Interviewer: What is the target, and where does the binder sit?

Designer: It is the copper binding protein CusF from Alphaproteobacteria, or possibly one domain of it. A nanobody is modelled against a face made mostly of strands. Every structure here is predicted, and all statements about binding are inferred from those models, with nothing measured.

Interviewer: The target sequence is: MLRIATLLIFLATPLAAHEPGIGPNGGMRVDASPYRVELVPSGTVVNVYVTMDDESAVDTLTMTGTAILLIGGKPVRAPLAPTTPGVLSADTGVEIPADVKGAIQITGADGKTVQAKF

The starting nanobody is: QVQLQESGGGLVQAGGSLRLSCAASERPVSDYTMGWYRQAPGKEREFVATIFEEGFTMYADSVKGRFTISRDNAKNTVYLQMNSLKPEDTAVYYCAATEPGGYDSPDYWGQGTQVTVSS

Predicted complex (target, then binder):
Amino acid sequence: MLRIATLLIFLATPLAAHEPGIGPNGGMRVDASPYRVELVPSGTVVNVYVTMDDESAVDTLTMTGTAILLIGGKPVRAPLAPTTPGVLSADTGVEIPADVKGAIQITGADGKTVQAKF
Amino acid sequence: QVQLQESGGGLVQAGGSLRLSCAASERPVSDYTMGWYRQAPGKEREFVATIFEEGFTMYADSVKGRFTISRDNAKNTVYLQMNSLKPEDTAVYYCAATEPGGYDSPDYWGQGTQVTVSS
Repeated sequence: MLRIATLLIFLATPLAAHEPGIGPNGGMRVDASPYRVELVPSGTVVNVYVTMDDESAVDTLTMTGTAILLIGGKPVRAPLAPTTPGVLSADTGVEIPADVKGAIQITGADGKTVQAKF
Repeated sequence: QVQLQESGGGLVQAGGSLRLSCAASERPVSDYTMGWYRQAPGKEREFVATIFEEGFTMYADSVKGRFTISRDNAKNTVYLQMNSLKPEDTAVYYCAATEPGGYDSPDYWGQGTQVTVSS
């Protein structure tokens, strides 16, 4: 038995179905079902990589979005636009810290908006 | 256009709590991104908290974990619960509303309510 009770008791904290962390493009990646969203600041530009939860491709040309980033202690909003397949980008006009906090709002072709918090 | 009136400010000792209210009229608060800003003497007005139309909230780092913004659409009112107050929280607090699609700064402002935190 030593074996049986040990197995089940710690299931209360499963390995998360999503694991926020560093994404494949070097930025912070989070889940915003049905998407996975990775935030990659580069200078004044933020690049947002979007896939489905199962990592399948997303047609970002059918999407709109908004970046809302805390920079210099205040919210800076910038519209996201498609730049390359799977990527939405915004130029905030101000230097973005690598550890920036904020949210990305994404509206899909169906008109539904989801949010990714960073 | 929406009209905003703050209340609930006052004098409180450090470590204490206050709840600010922002009663709106003419238009529903649910039509706007609602926020709280504050201005201390000799300083520029600064962002405190926002609640977006869909309910997402965002806070300045200096208040995160101590302040909570909330909205009651039935009462057409936005609240700021301020806990663990510090002397540096002393300021005039303003409620503000931003039109959908508006960026960078709010469109409508209340008159402000004074919060003073004594040490």

Numbering each chain sequentially, without an antibody scheme, what touches what?

Designer: The binder's framework Phe47 rests on target Leu70, Lys74 and Pro75. In CDR2, Phe52 meets target Ile68 and Arg77, Phe56 covers target Ala103, Gln115 and Lys117, and Met58 lies against target Ile68, Leu70 and Gly102. In CDR3, the binder's own Gly102 and Tyr103 engage target Arg77. This is the first template, meaning the best design so far, against which each variant is judged.

Interviewer: What happens with T33R, F56L and Y59G?

Designer: The variant is expected to be a weaker binder, with no reliable pose. Leu56 removes the ring covering target Ala103, Gln115 and Lys117, while Arg33 in CDR1 may repel target Arg77.

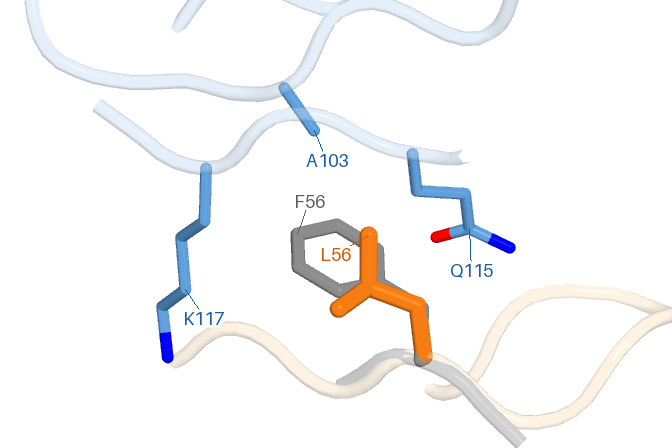
F56L beside target Ala103, Gln115 and Lys117, with the old side chain gray, the new one orange and target residues blue. Only one of the repeated predictions is pictured each time, with dashes for its possible hydrogen bonds; the text counts only contacts that most of the models share.

Interviewer: And T33Q, Y59I and G102Q?

Designer: Again the prediction is a weaker binder. Binder Thr33 and Gly102 are small residues beside target Arg77, so two glutamines might crowd it, though the placement is too uncertain to tell.

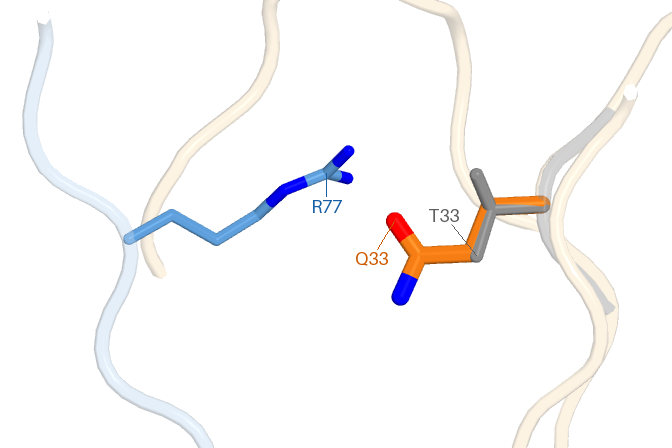
T33Q near target Arg77, with the variant laid onto the template's pose.

Interviewer: What about F56H, Y59I and G102W?

Designer: Expect a weaker binder. Histidine makes position 56 more polar, and tryptophan replaces a flexible glycine whose backbone bonds to target Arg77. Either could explain the unsettled pose.

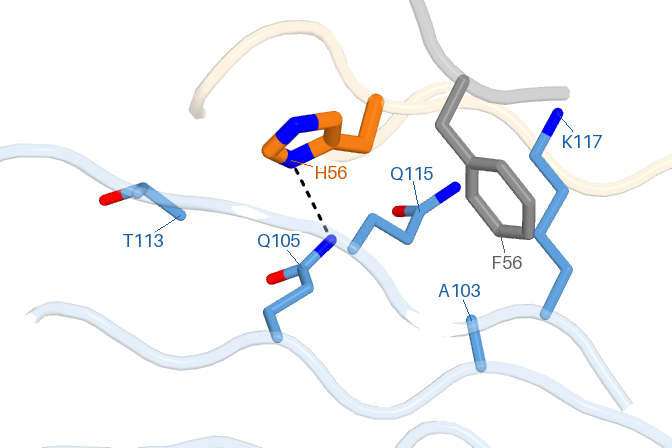
F56H among target Ala103, Gln115 and Lys117.

Interviewer: How do F52L, M58L and T98E fare?

Designer: Predicted binding is about the same, so the template stays. Leu58 keeps methionine's partners, suggesting that one aliphatic chain can replace the other. Leu52 retains target Ile68 but loses Arg77, and CDR3 position 98 makes no lasting contact either way.

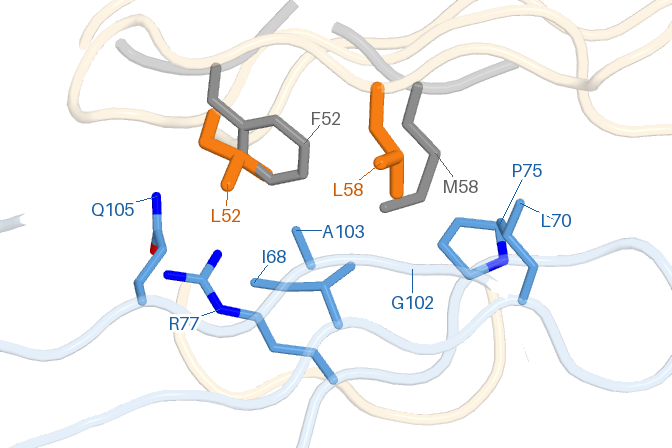
M58L and F52L with target Ile68, Leu70, Arg77 and Gly102.

Interviewer: And T33D, M58H and Y103W?

Designer: This is expected to be a weaker binder, and its placement is unresolved. Polar His58 may suit target Ile68 and Leu70 poorly, and Trp103 adds bulk beside target Arg77.

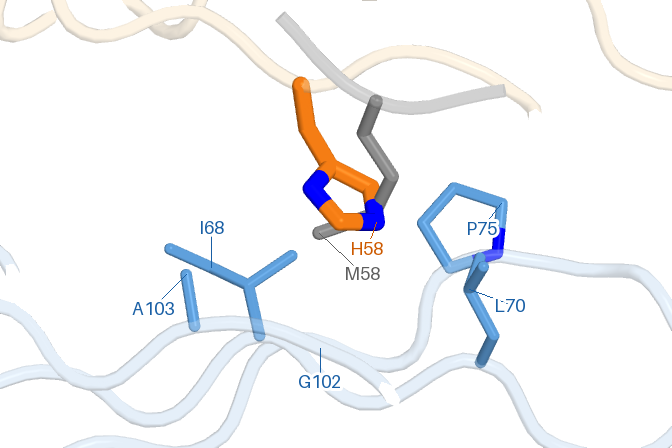
M58H near target Ile68, Leu70 and Gly102.

Interviewer: What about E54L, F56I and Y103V?

Designer: That variant is expected to be a stronger binder and becomes the template. In CDR2, Glu54 only grazes the target, whereas Leu54 settles against target Thr113 and Gln115, plausibly on their carbon portions. Ile56 and Val103 keep the partners of the rings they replace. Hydrogen bonds also appear from binder Thr33 to target Arg77 and, through backbone, between binder Thr57 and target Lys117. Smaller side chains may allow a closer approach, but no single edit can take the credit.

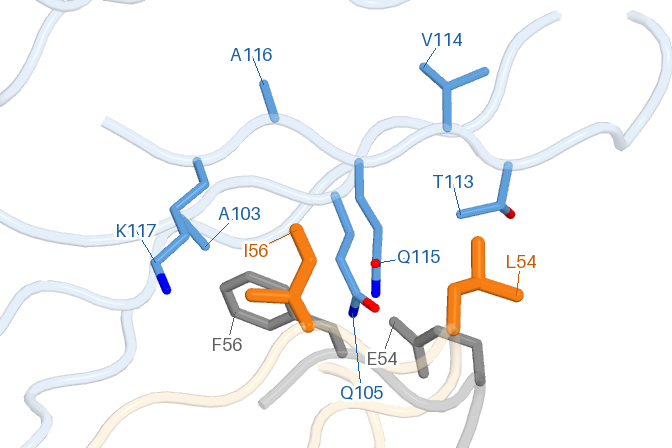
F56I and E54L with target Ala103, Thr113, Gln115 and Lys117.

Interviewer: From there, what do E53Q, L54Y and Y59W do?

Designer: They give a much weaker predicted binder, without a dependable pose. All lie in CDR2, and tyrosine may be too large where leucine fits against target Thr113 and Gln115.

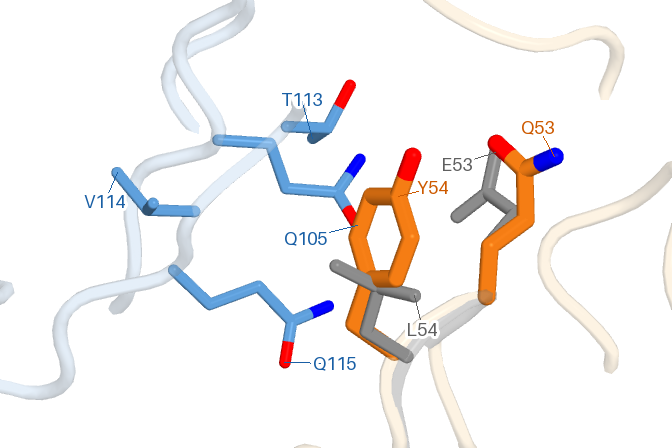
L54Y and E53Q near target Gln105, Thr113 and Gln115, overlaid on the template's pose.

Interviewer: And E53R, T57S and T98N?

Designer: A far weaker binder is expected. Binder Glu53 and Thr98 only brush the target, and serine could in principle keep the backbone bond to target Lys117. With no trustworthy pose, the contacts leave this unexplained.

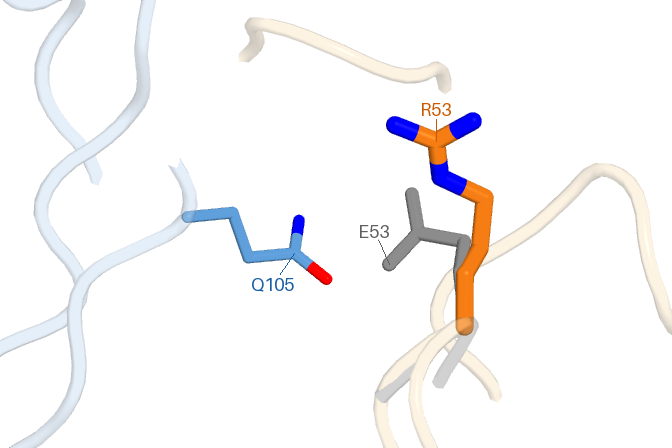
E53R beside target Gln105, overlaid on the template's pose.

Interviewer: How about E53R, L54S and M58F?

Designer: This too is modelled as a much weaker binder, with uncertain placement. Ser54 offers little surface to target Thr113 and Gln115, and rigid Phe58 may not fit where methionine bends against target Ile68 and Leu70.

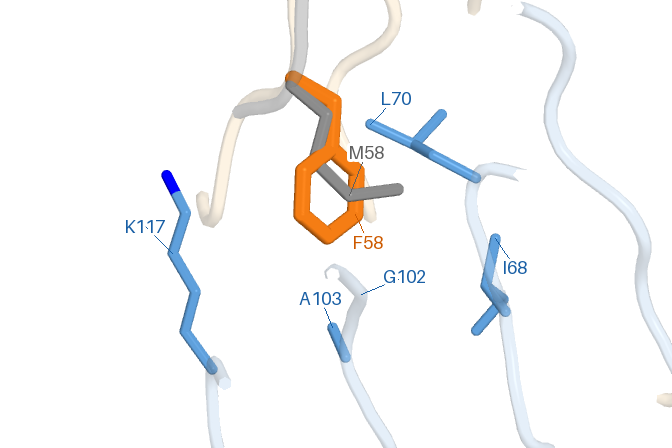
M58F near target Ile68, Leu70 and Gly102, overlaid on the template's pose.

Interviewer: What comes of L54D, G55L and I56N?

Designer: The prediction is a far weaker binder that finds no clear pose. Two hydrophobic residues lying along the target strand from Thr113 to Lys117 turn polar, and losing the glycine between them may strain CDR2.

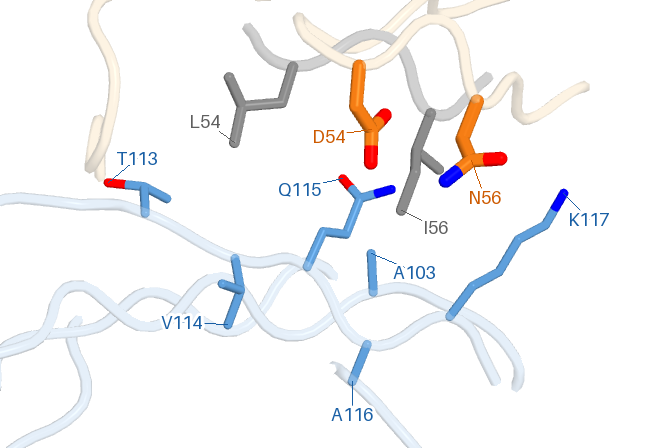
I56N and L54D with target Ala103, Thr113, Gln115 and Lys117.

Interviewer: And M58L, G102S and D104Y?

Designer: No real change in binding is expected, and the template stands. Leu58 trades target Ile68 and Leu70 for Ala103 and Lys117. In CDR3, Ser102 gains a backbone hydrogen bond to target Arg77, while position 104 still only skims target Pro75 and Arg77.

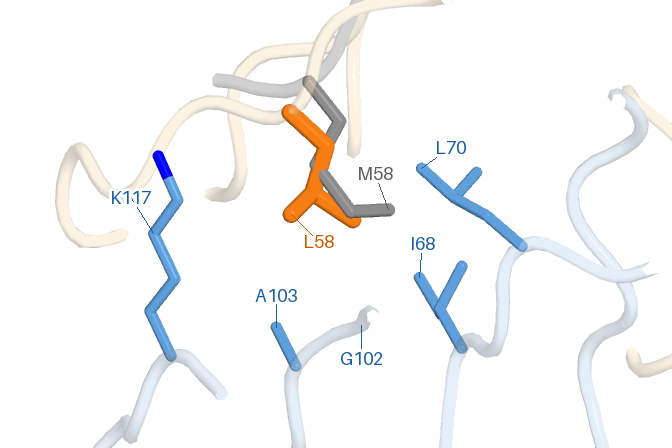
M58L among target Ile68, Leu70, Gly102, Ala103 and Lys117.

Interviewer: What about L54S, V103Y and D104R?

Designer: Expect a much weaker binder. The pose is unreliable, but serine presumably gives up leucine's packing, while Tyr103 and Arg104 bring bulk and like charge toward target Arg77.

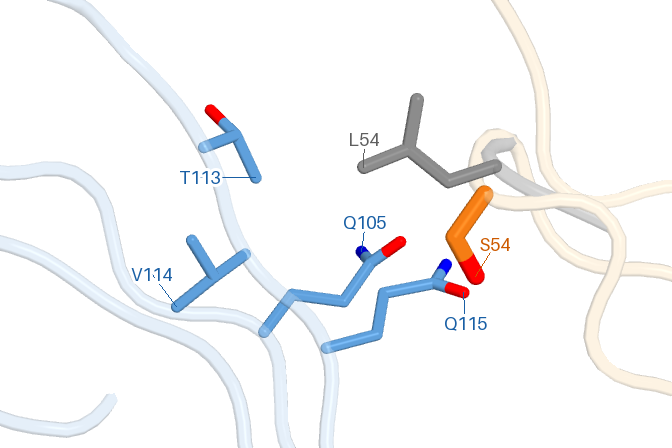
L54S near target Thr113 and Gln115, overlaid on the template's pose.

Interviewer: And L54K, P100L and V103L?

Designer: The variant is expected to be a weaker binder. Lys54 merely grazes target Gln105 and Thr113, Leu103 sits more loosely on target Arg77 than valine does, and binder Thr33 loses its hydrogen bond. Leu100 stays marginal. Both CDR2 and CDR3 seem to lose grip.

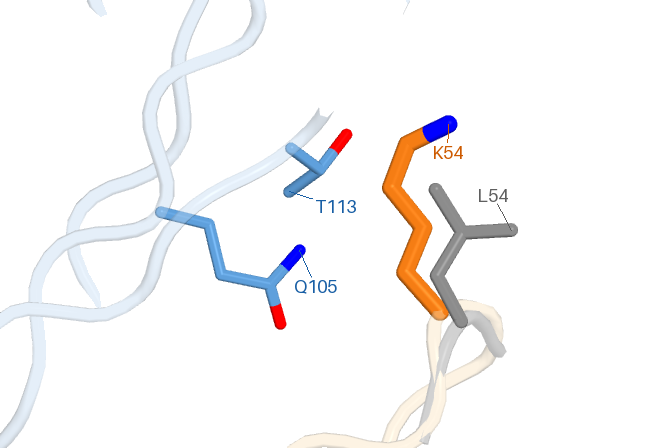
L54K beside target Gln105 and Thr113, with the old binder laid onto the new pose.

Interviewer: How do Y59W, E99D and G102R fare?

Designer: They make a weaker binder in the prediction. Arg102 gains a backbone bond to target Arg77, and binder Val103 reaches target Ala78 and Pro79, but binder Ile56 loses target Ala103. Trp59 and Asp99 remain peripheral. Repulsion between the arginines is possible, though the contacts alone do not explain the decline.

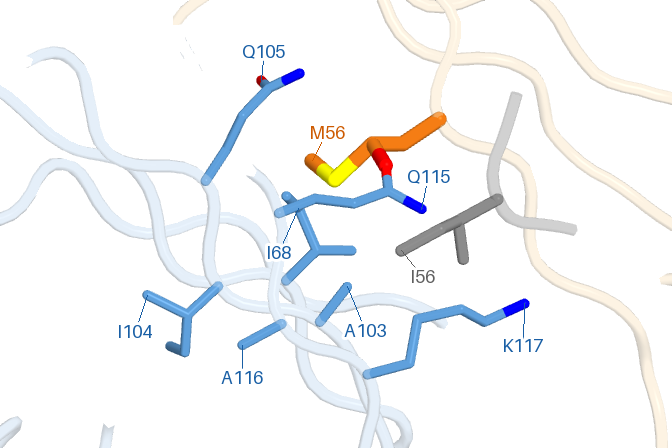
G102R and E99D beside target Arg77.

Interviewer: What about I56M, T98N and G102W?

Designer: A far weaker binder is predicted, with no settled pose. Flexible methionine may cover target Ala103, Gln115 and Lys117 less firmly than branched isoleucine, and tryptophan may crowd target Arg77.

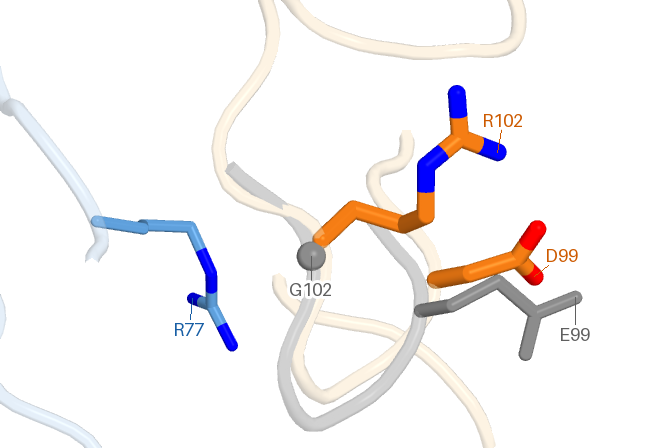
I56M among target Ala103, Gln115 and Lys117.

Interviewer: And E53T, I56R and V103P?

Designer: This is expected to be a much weaker binder. Arg56 puts positive charge near target Lys117, and Pro103 could distort CDR3 at target Arg77, but there is no firm pose to confirm either idea.

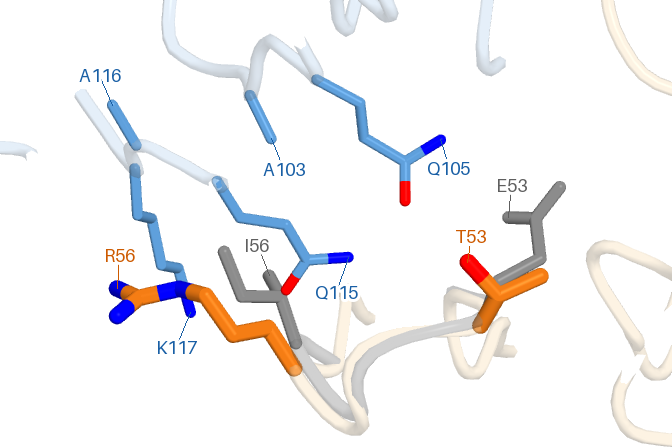
I56R and E53T near target Gln105, Gln115 and Lys117, overlaid on the template's pose.

Interviewer: What comes of F52L, M58L and G102S?

Designer: A much stronger binder is expected, and all three edits enter the template. Position 52 moves from target Ile68 and Ala103 to Gln115, Leu58 exchanges target Ile68 for Lys117, and Ser102 bonds through backbone to target Arg77. Each edit also appears in an earlier neutral variant, so the gain probably depends on the combination and its surroundings.

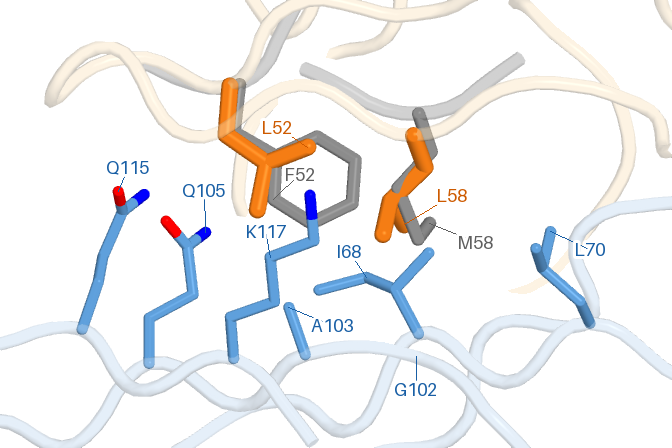
M58L and F52L with target Ile68, Leu70, Gly102, Gln115 and Lys117.

Interviewer: And E53N, S105G and D107K?

Designer: The variant is expected to be a stronger binder, and it becomes the template. Short, neutral Asn53 forms a hydrogen bond with target Gln115, which glutamate only brushes. In CDR3, Gly105 just reaches target Arg77 and Lys107 makes no stable contact, yet the loop seems to resettle. Binder Gly101 gains a backbone bond to target Thr66, and binder Val103 gains packing against target Arg77 and Ala78. In exchange, binder Thr33, Phe47 and Leu58 lose their links to target Arg77, Lys74 and Leu70, respectively.

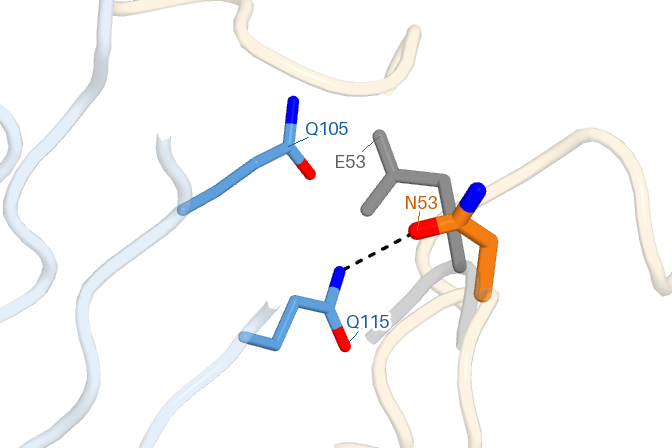
E53N beside target Gln105 and Gln115.

Interviewer: Which design is best overall?

Designer: That one, carrying F52L, E53N, E54L, F56I, M58L, G102S, Y103V, S105G and D107K. Its interface is confidently modelled, and it is expected to be a much stronger binder than the start.

Its sequence is: QVQLQESGGGLVQAGGSLRLSCAASERPVSDYTMGWYRQAPGKEREFVATILNLGITLYADSVKGRFTISRDNAKNTVYLQMNSLKPEDTAVYYCAATEPGSVDGPKYWGQGTQVTVSS

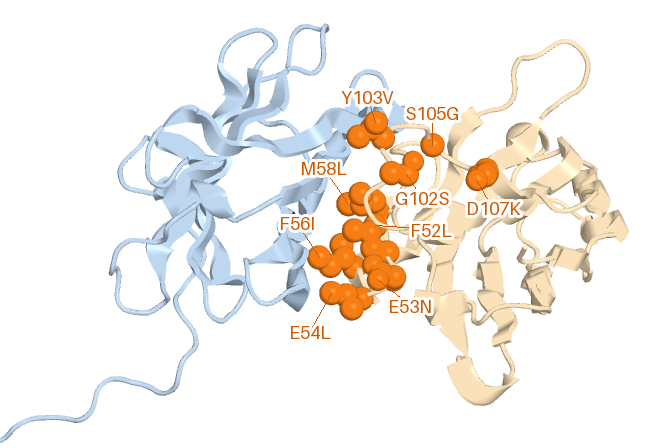
The whole final complex, with the target pale blue, the binder pale orange and side chains that differ from the start as orange spheres.

Interviewer: So what does this target want from a binder?

Designer: The predictions favor a CDR2 of medium-sized aliphatic side chains: Leu52 on target Ile68 and Gln115, Leu54 on target Thr113 and Gln115, Ile56 along target Gln115 to Lys117, and Leu58 on target Gly102 and Lys117. Hydrogen bonds complete it, from Asn53 to target Gln115 and through backbone at binder positions 54 and 57. Framework Phe47 covers target Leu70 and Pro75. In CDR3, small residues are favored, with Gly101 bonding to target Thr66 and Val103 lying across target Arg77 to Pro79.

The predictions disfavor charged, polar or aromatic residues at binder position 54, polar ones at 56, rings at 58 and long side chains at 102. Shape may matter too, since even Leu56 and Met56 occur only in weaker predicted binders, as do all replacements of binder Thr33 and Tyr59. Because the edits come in groups, these preferences are inferred from patterns across variants.